The surface this binder covers on aspartate 1-decarboxylase, from an unclassified member of the Actinomycetota, is a patch of strands and loops with aromatic and aliphatic side chains flanked by charged ones. The binder is a helical minibinder of 84 residues. All structures and effects here come from comparing computer predictions, and none is measured.

Target sequence: MFINVLKCKIHRATVTDAQIHYQGSITIDRELMDRAGLLPFEKVMVVSLDSGERLETYVIEGRRGSGEICLNGAAARKILKGDKVIIIAFVAIDAREYRTFKPVIVHLDPNNKIIEEDAGEPDDQC

Starting binder: GELTPAEREDALYELSRRMFEVAMEVNGGEMNDDLARALYNRYKRLEAEEGQRLIEEFQAMSDEEQEEVIRAMIEEVLAELARQ

Modelled complex:
């Protein structure tokens, strides 16, 4: 039996641009994609913390280290530059793997740089 | 000369964006999960060591030649999907 679970989450990303005249997608800095385990062209859900708007779209790569989070196409009408968003991917796993499966959670600062946790005490435990 | 690893990564990034754009155009302005996965499989081959020289050759092409290569690549992807 397969179940859908959280694969990864990029938390509190700041939208750096919104381009209505490009094909429907979200551009994400490759460094952030690598840390989250997001693949080029993977489907994600994007939720605005500012407006509550949500949508599904496909990821395309942004320049590594740029901090780029850009909404393209019709998504740019719903989620605006400067919004804080959560970018979420789900995955189907065998239910027998659920006990050991761990999602990847990436927390960002206001400049879309990865916030690293202390090596000995992960915040997620508390 | 040869591209640095960072330059190859940037070239691959631009190629993947153009692949996505052309694929959506040919598919009526829409992306779907099967097409997205097929694009990823092609991207993965380009990212591998055997694809790196192709990326360097691609970067040396004119804009028109690059467009022809991308469209041919997308036609191959769509043909492969039709056989599944």
């Amino acid at each position: 039996m397969f179940i859908n679970v959280l694969k990864c989450k990029i938390h509190r990303a700041t939208v750096t641009d919104a381009q209505i005249h490009y094909q429907g997608s979200i551009t994400i800095d490759r460094e952030l994609m690598d840390r989250a385990g997001l693949l080029p062209f993977e489907k994600v859900m994007v939720v605005s913390l500012d407006s509550g708007e949500r949508l599904e779209t496909y990821v395309i790569e942004g320049r590594r280290g740029s901090g780029e989070i850009c909404l393209n196409g019709a998504a740019a009408r719903k989620i605006l530059k400067g919004d804080k968003v959560i970018i979420i991917a789900f995955v189907a796993i065998d239910a027998r793997e659920y006990r050991t499966f761990k999602p990847v959670i990436v927390h960002l600062d206001p400049n879309n740089k990865i916030i690293e946790e202390d090596a000995g005490e992960p915040d997620d435990q508390c | 000369g040869e591209l640095t690893p960072a330059e190859r990564e940037d070239a691959l990034y631009e190629l993947s964006r153009r692949m996505f754009e052309v694929a959506m155009e040919v598919n009526g302005g829409e992306m779907n999960d099967d097409l997205a996965r097929a694009l990823y499989n092609r991207y993965k081959r380009l990212e591998a060591e055997e694809g790196q020289r192709l990326i360097e050759e691609f970067q040396a092409m004119s804009d028109e030649e690059q467009e022809e290569v991308i469209r041919a690549m997308i036609e191959e992807v769509l043909a492969e999907l039709a056989r599944q």

Residues belong to the binder unless I mark them as the target's. At the start, helix 1 lays F20 against target S25, F41, Y58 and I60, while E9 and D10 pair with target R64 and R63. Helix 2 runs from D33, beside target K43 and Y58, to Y43 and E47, beside target R30. Each step modifies the running best, initially this design, and is compared with it.

Step 1 is L39→A + E47→A, a variant predicted to bind far more weakly than the running best. In helix 2, L39 rests on target F41 and E47 forms a salt bridge with target R30. Alanine offers neither the reach nor the charge, and the variant has no reliable placement on the target. Either loss could be responsible.

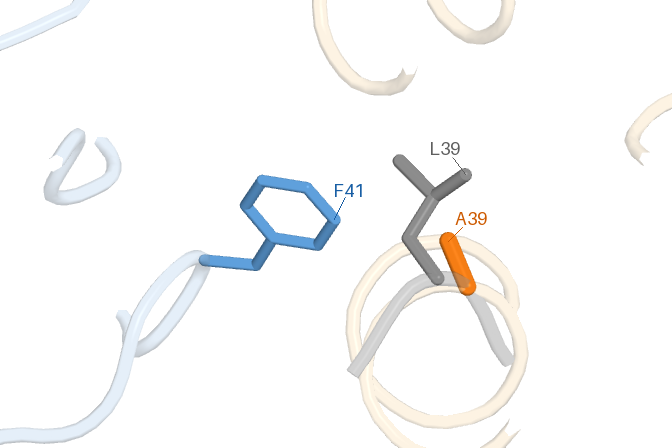
L39→A beside target F41, with the old side chain in gray, the new one in orange and target residues in blue. The close-ups each come from a single predicted structure, whose polar contacts are dashed; a bond that most other predictions lack is treated as absent in the text.

In step 2, E21→T + Y43→V is predicted to be highly detrimental to binding. E21 lies against target Q23, while Y43 hydrogen bonds to target R30 and E61 and covers target P40 and F41. Both replacements are short, beta-branched and less suited to helices, which may contribute, but there is no dependable complex in which to check.

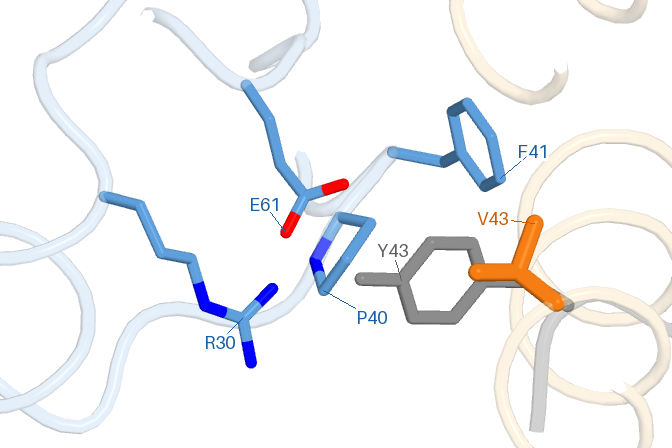
Y43→V, with the variant overlaid on the earlier pose, among target R30, P40, F41 and E61.

With L12→Y in step 3, predicted affinity stays about level with the running best. This helix 1 position only grazes target E61 with either side chain, so the ring seems to find little to do. Y43 loses its hydrogen bond to target R30 at no evident cost. Leucine stays.

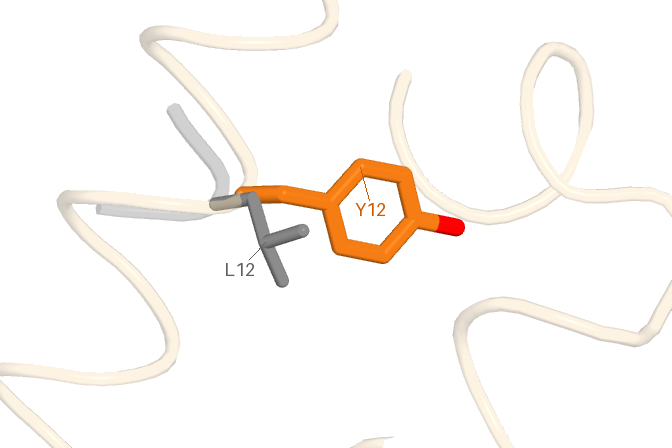
L12→Y, with no target residue near enough to be drawn.

Step 4, R17→Y + L39→I, is expected to give much weaker binding. R17 hydrogen bonds to target T27 and leans on target I60, and L39 meets target F41. A rigid ring may fit poorly where flexible arginine lies, and isoleucine moves the branch toward the backbone. The variant cannot be placed with confidence, so both explanations remain guesses.

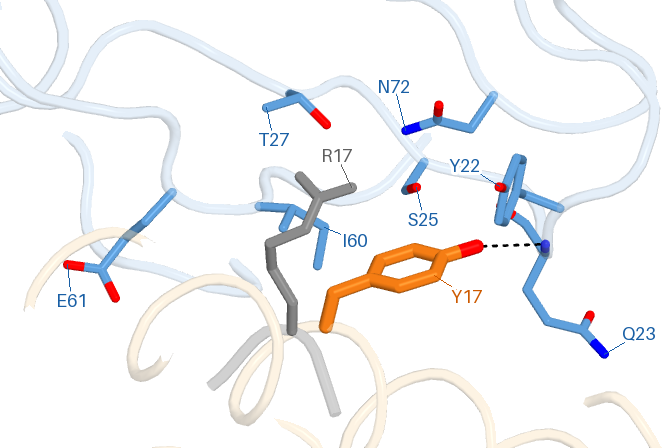
R17→Y with nearby target residues, including T27, I60 and E61.

Applied in step 5, E14→N + E64→A is predicted to benefit binding. Neither glutamate has a steady target contact. Afterward, N14 in helix 1 just brushes target R63, and A64 in helix 4 still has no partner. Elsewhere, E21 gains packing and a hydrogen bond with target Y22, S16 trades its hydrogen bond to target E61 for packing, and Y43 loses its bond to target R30. Less negative charge or a small shift in seating might help, but the contacts don't settle which substitution matters. Both are carried forward in the new running best.

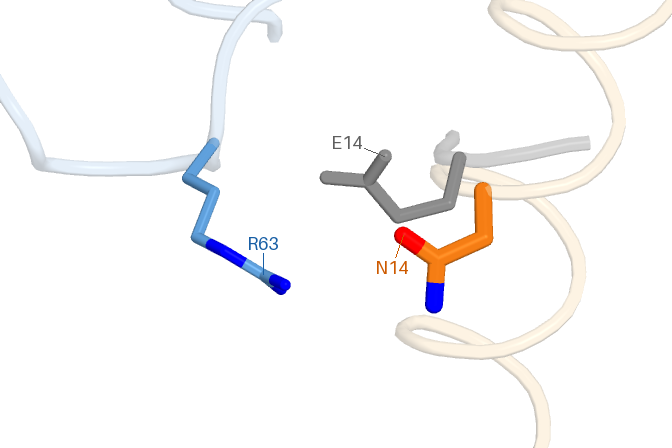
E14→N beside target R63.

In step 6, the modelled affinity of E9→I + N14→W sinks below the running best. E9 lies along target R64 and forms a salt bridge with it, whereas neither I9 nor W14 keeps a steady contact. R17 also loses its hydrogen bond to target T27. Hydrophobic side chains plausibly suit this arginine-bearing target loop less well than polar ones, though their separate effects are unknown.

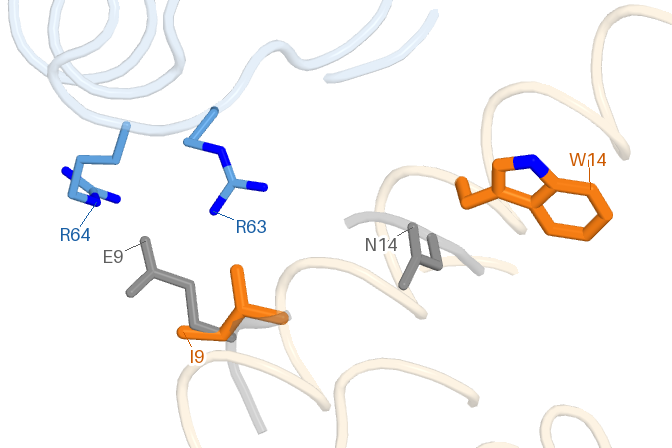
E9→I + N14→W near target R63 and R64.

Step 7 is D33→P, which is expected to bind far more weakly. Early in helix 2, D33 makes a salt bridge with target K43 and both backbone and side-chain hydrogen bonds with target Y58. Proline has no carboxylate or backbone NH, and it holds on to neither residue. Although M31 picks up a backbone hydrogen bond to target Y58, A36 loses its packing there. Dismantling this polar anchor is the likely cause.

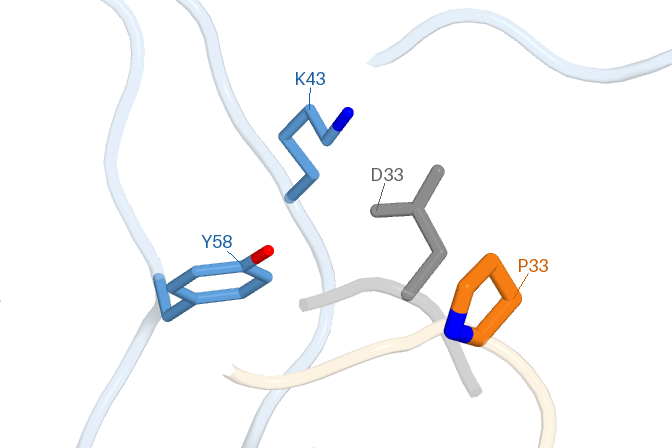
D33→P beside target K43 and Y58.

In step 8, M31→R + A36→S is predicted to harm binding severely. M31, in the loop between the interface helices, lies on target Y58, and A36 sits against target F41 and Y58. Putting a charge and a hydroxyl into this snug aromatic contact may spoil it, but no trustworthy pose emerges to show how.

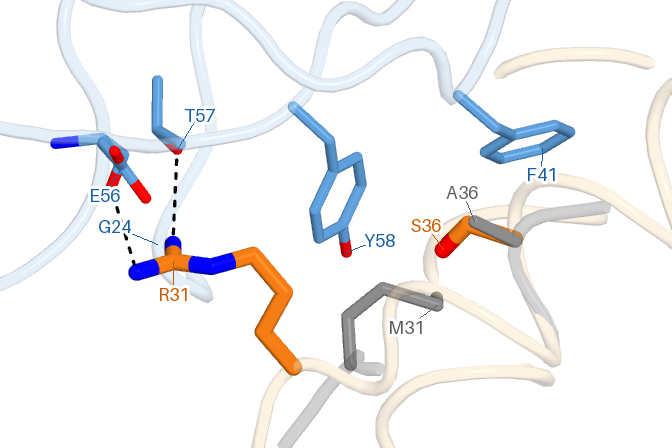
M31→R + A36→S with target residues including F41, E56 and Y58.

With Y13→W in step 9, predicted affinity falls below the running best. Tryptophan keeps the tyrosine's packing on target E61, G62 and R63 and adds a hydrogen bond to the backbone of target E61. Meanwhile R17 loses its bond to target T27, and Y43 leaves target F41 while regaining target R30. The larger ring may nudge the helices, but the contacts give no clear explanation. An added hydrogen bond evidently guarantees little.

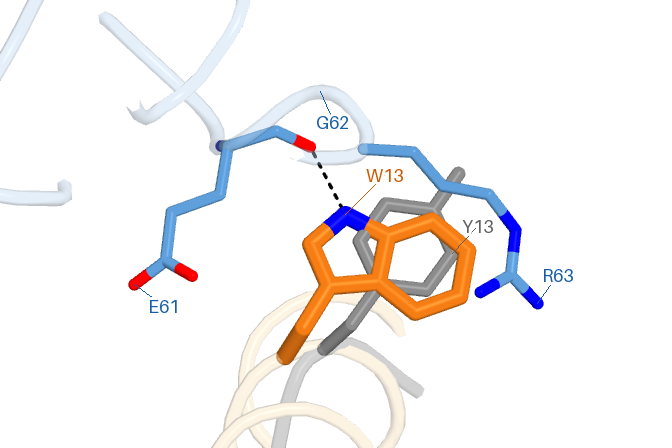
Y13→W against target E61, G62 and R63.

Step 10, D33→A + L39→V, is expected to bind much more weakly than the running best. Alanine removes the carboxylate that engages target K43 and Y58, and valine shortens the side chain that reaches target F41. No convincing bound arrangement remains. This agrees with step 7 on the value of D33, although valine may share the blame.

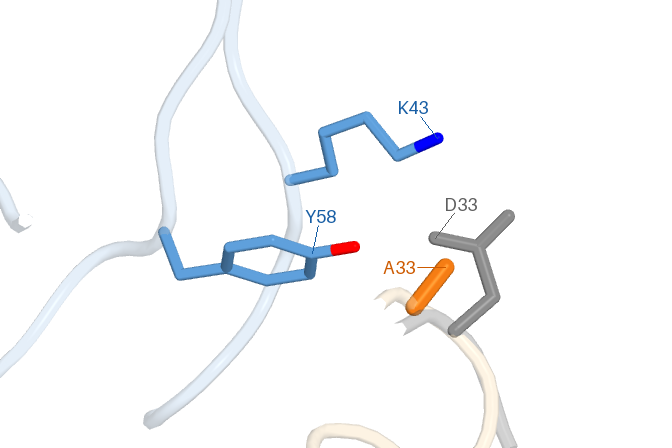
D33→A, with the variant superimposed on the earlier pose, beside target K43 and Y58.

In step 11, D10→N is predicted to be strongly detrimental. D10 in helix 1 forms a salt bridge with target R63, while the similarly sized but neutral asparagine makes no lasting contact. S16 also stops packing on target E61. Since shape changes so little, the negative charge seems to be what matters in this background.

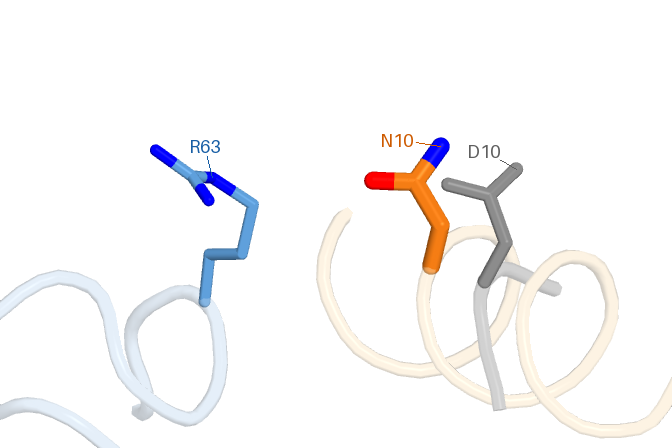
D10→N beside target R63.

Step 12 brings E21→L + M31→V, whose computed affinity drops far below the running best. E21 now hydrogen bonds to target Y22, which a leucine side chain cannot do, and valine lacks methionine's reach toward target Y58. The modelled complex is too uncertain to give new contacts, and the pair cannot be separated.

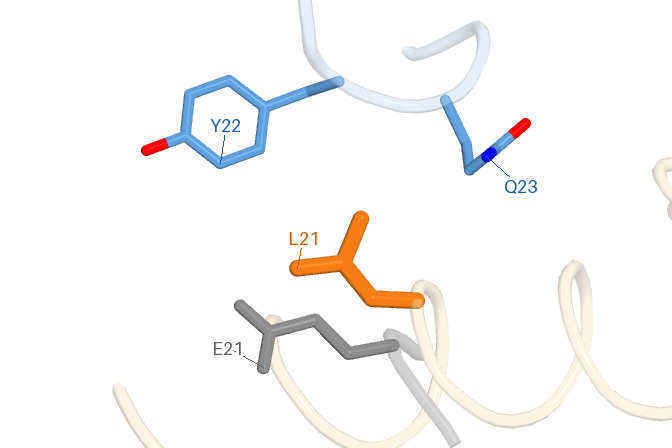
E21→L near target Y22 and Q23.

The Y43→N variant of step 13 is expected to show far weaker binding. In the running best, the tyrosine ring covers target P40 and F41 while its hydroxyl bonds to target E61. Asparagine is polar but probably too short to do both jobs, and this variant finds no well-defined position on the target.

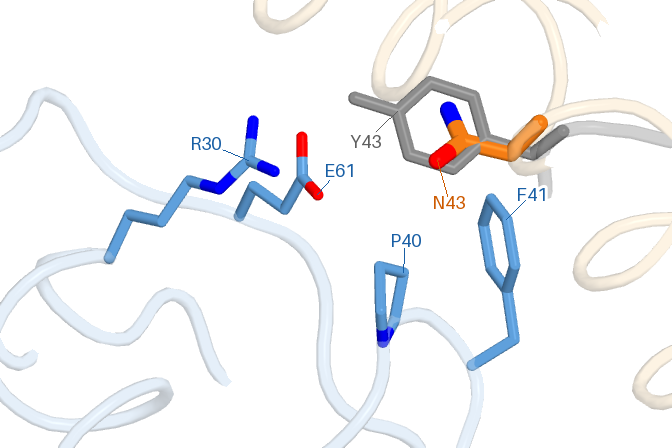
Y43→N among target R30, P40, F41 and E61.

In step 14, Y40→Q + Y43→N is predicted to be detrimental to binding. Y40 in helix 2 normally rests on target L39 and P40. Q40 instead lies against target F41 and hydrogen bonds to its backbone, while N43 touches target F41 but misses target P40 and E61. The setback is smaller than with Y43→N alone, suggesting that glutamine partly compensates. That doesn't tell us whether Q40 would help beside an intact Y43, and both tyrosines stay.

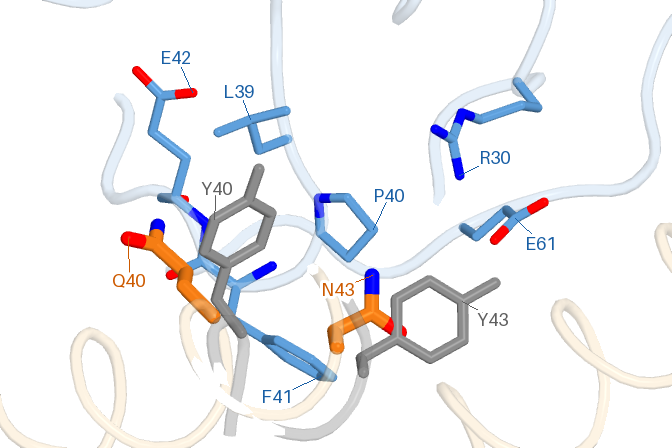
Y40→Q + Y43→N with target residues including L39, P40, F41 and E61.

With F20→L in step 15, modelled affinity sinks below the running best. The phenylalanine spreads across target Q23, G24, S25, F41, Y58 and I60, of which leucine retains only F41 and I60. The neighboring hydrogen bonds from R17 to target T27 and from E21 to target Y22 also go. Being hydrophobic is apparently not enough here, and the ring's breadth seems to count.

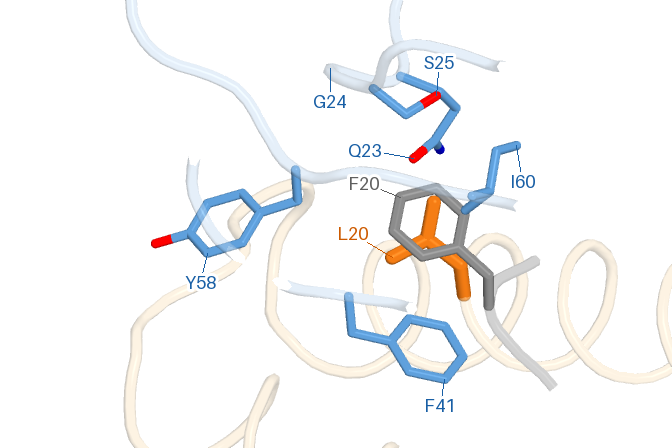
F20→L among target Q23, G24, S25, F41, Y58 and I60.

Step 16 is Y13→R, which is predicted to bind more strongly than the running best. Arginine lies on target E61, G62 and R63, just as tyrosine does. Y43 regains its bond to target R30 and leaves target F41, but that also happens with W13, so it hardly explains the gain. A flexible, positive side chain may suit the area around target E61 better than either ring, although no salt bridge appears. D10 even loses its salt bridge with target R63, so that pairing is not indispensable in every background. R13 is carried forward.

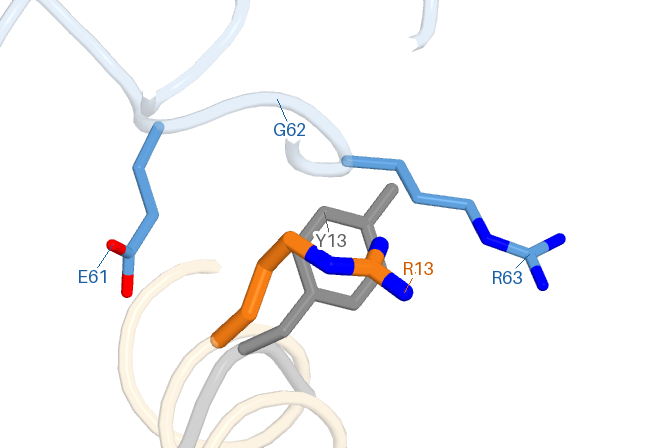
Y13→R against target E61, G62 and R63.

In step 17, F20→M + E21→P is predicted to hurt binding. Like leucine, methionine keeps target F41 and I60 but gives up target S25 and Y58. Proline touches target Q23 in place of glutamate's packing and hydrogen bond with target Y22, and it may also distort helix 1. Either substitution could account for the decline, and neither is kept.

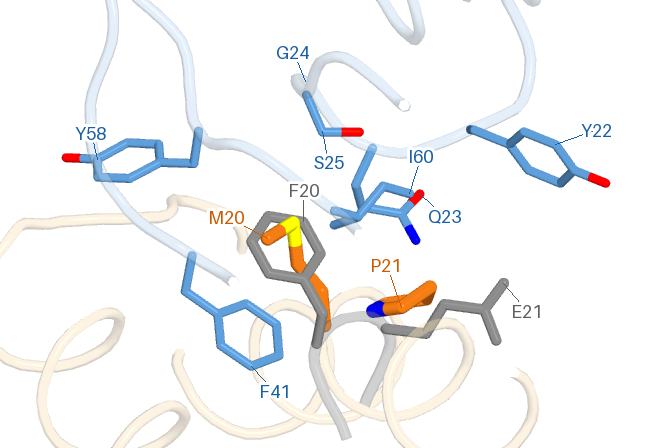
F20→M + E21→P with target residues including Y22, Q23, F41, Y58 and I60.

The best design overall is the one from step 16, carrying Y13→R + E14→N + E64→A. Its interface is modelled with confidence, and it is predicted to bind far better than the starting design.

Final binder: GELTPAEREDALRNLSRRMFEVAMEVNGGEMNDDLARALYNRYKRLEAEEGQRLIEEFQAMSDAEQEEVIRAMIEEVLAELARQ

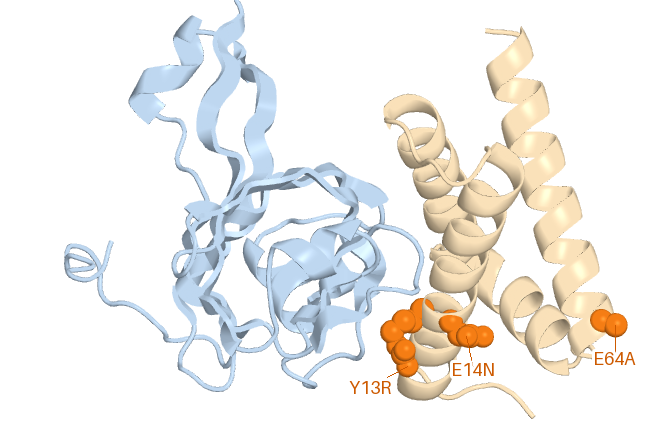
The whole final complex, with the target in pale blue, the binder in pale orange and the side chains that differ from the start as orange spheres.

For this target, the predictions favor a broad aromatic side chain at binder position 20, spanning target S25, F41, Y58 and I60. They also favor a tyrosine at 43 that covers target P40 while reaching target E61, and an aspartate at 33 for target K43 and Y58. Arginine is preferred to tyrosine or tryptophan at 13. Aspartate is preferred to asparagine at 10, at least alongside Y13. Each of these preferences has support from a single substitution.

Paired substitutions give less specific support for keeping E9 by target R64, R17 by target I60, E21 by target Y22 and E47, which starts out paired with target R30. The same goes for nonpolar M31, A36 and L39 over target Y58 and F41, and for adopting N14 together with A64. The predictions argue against shrinking the aromatics at 20 and 43, stripping acids that face the target's basic residues, or putting proline at interface positions in the helices. They favor leaving the contacts around target F41 and Y58 to the side chains already there, and tuning charge around that core.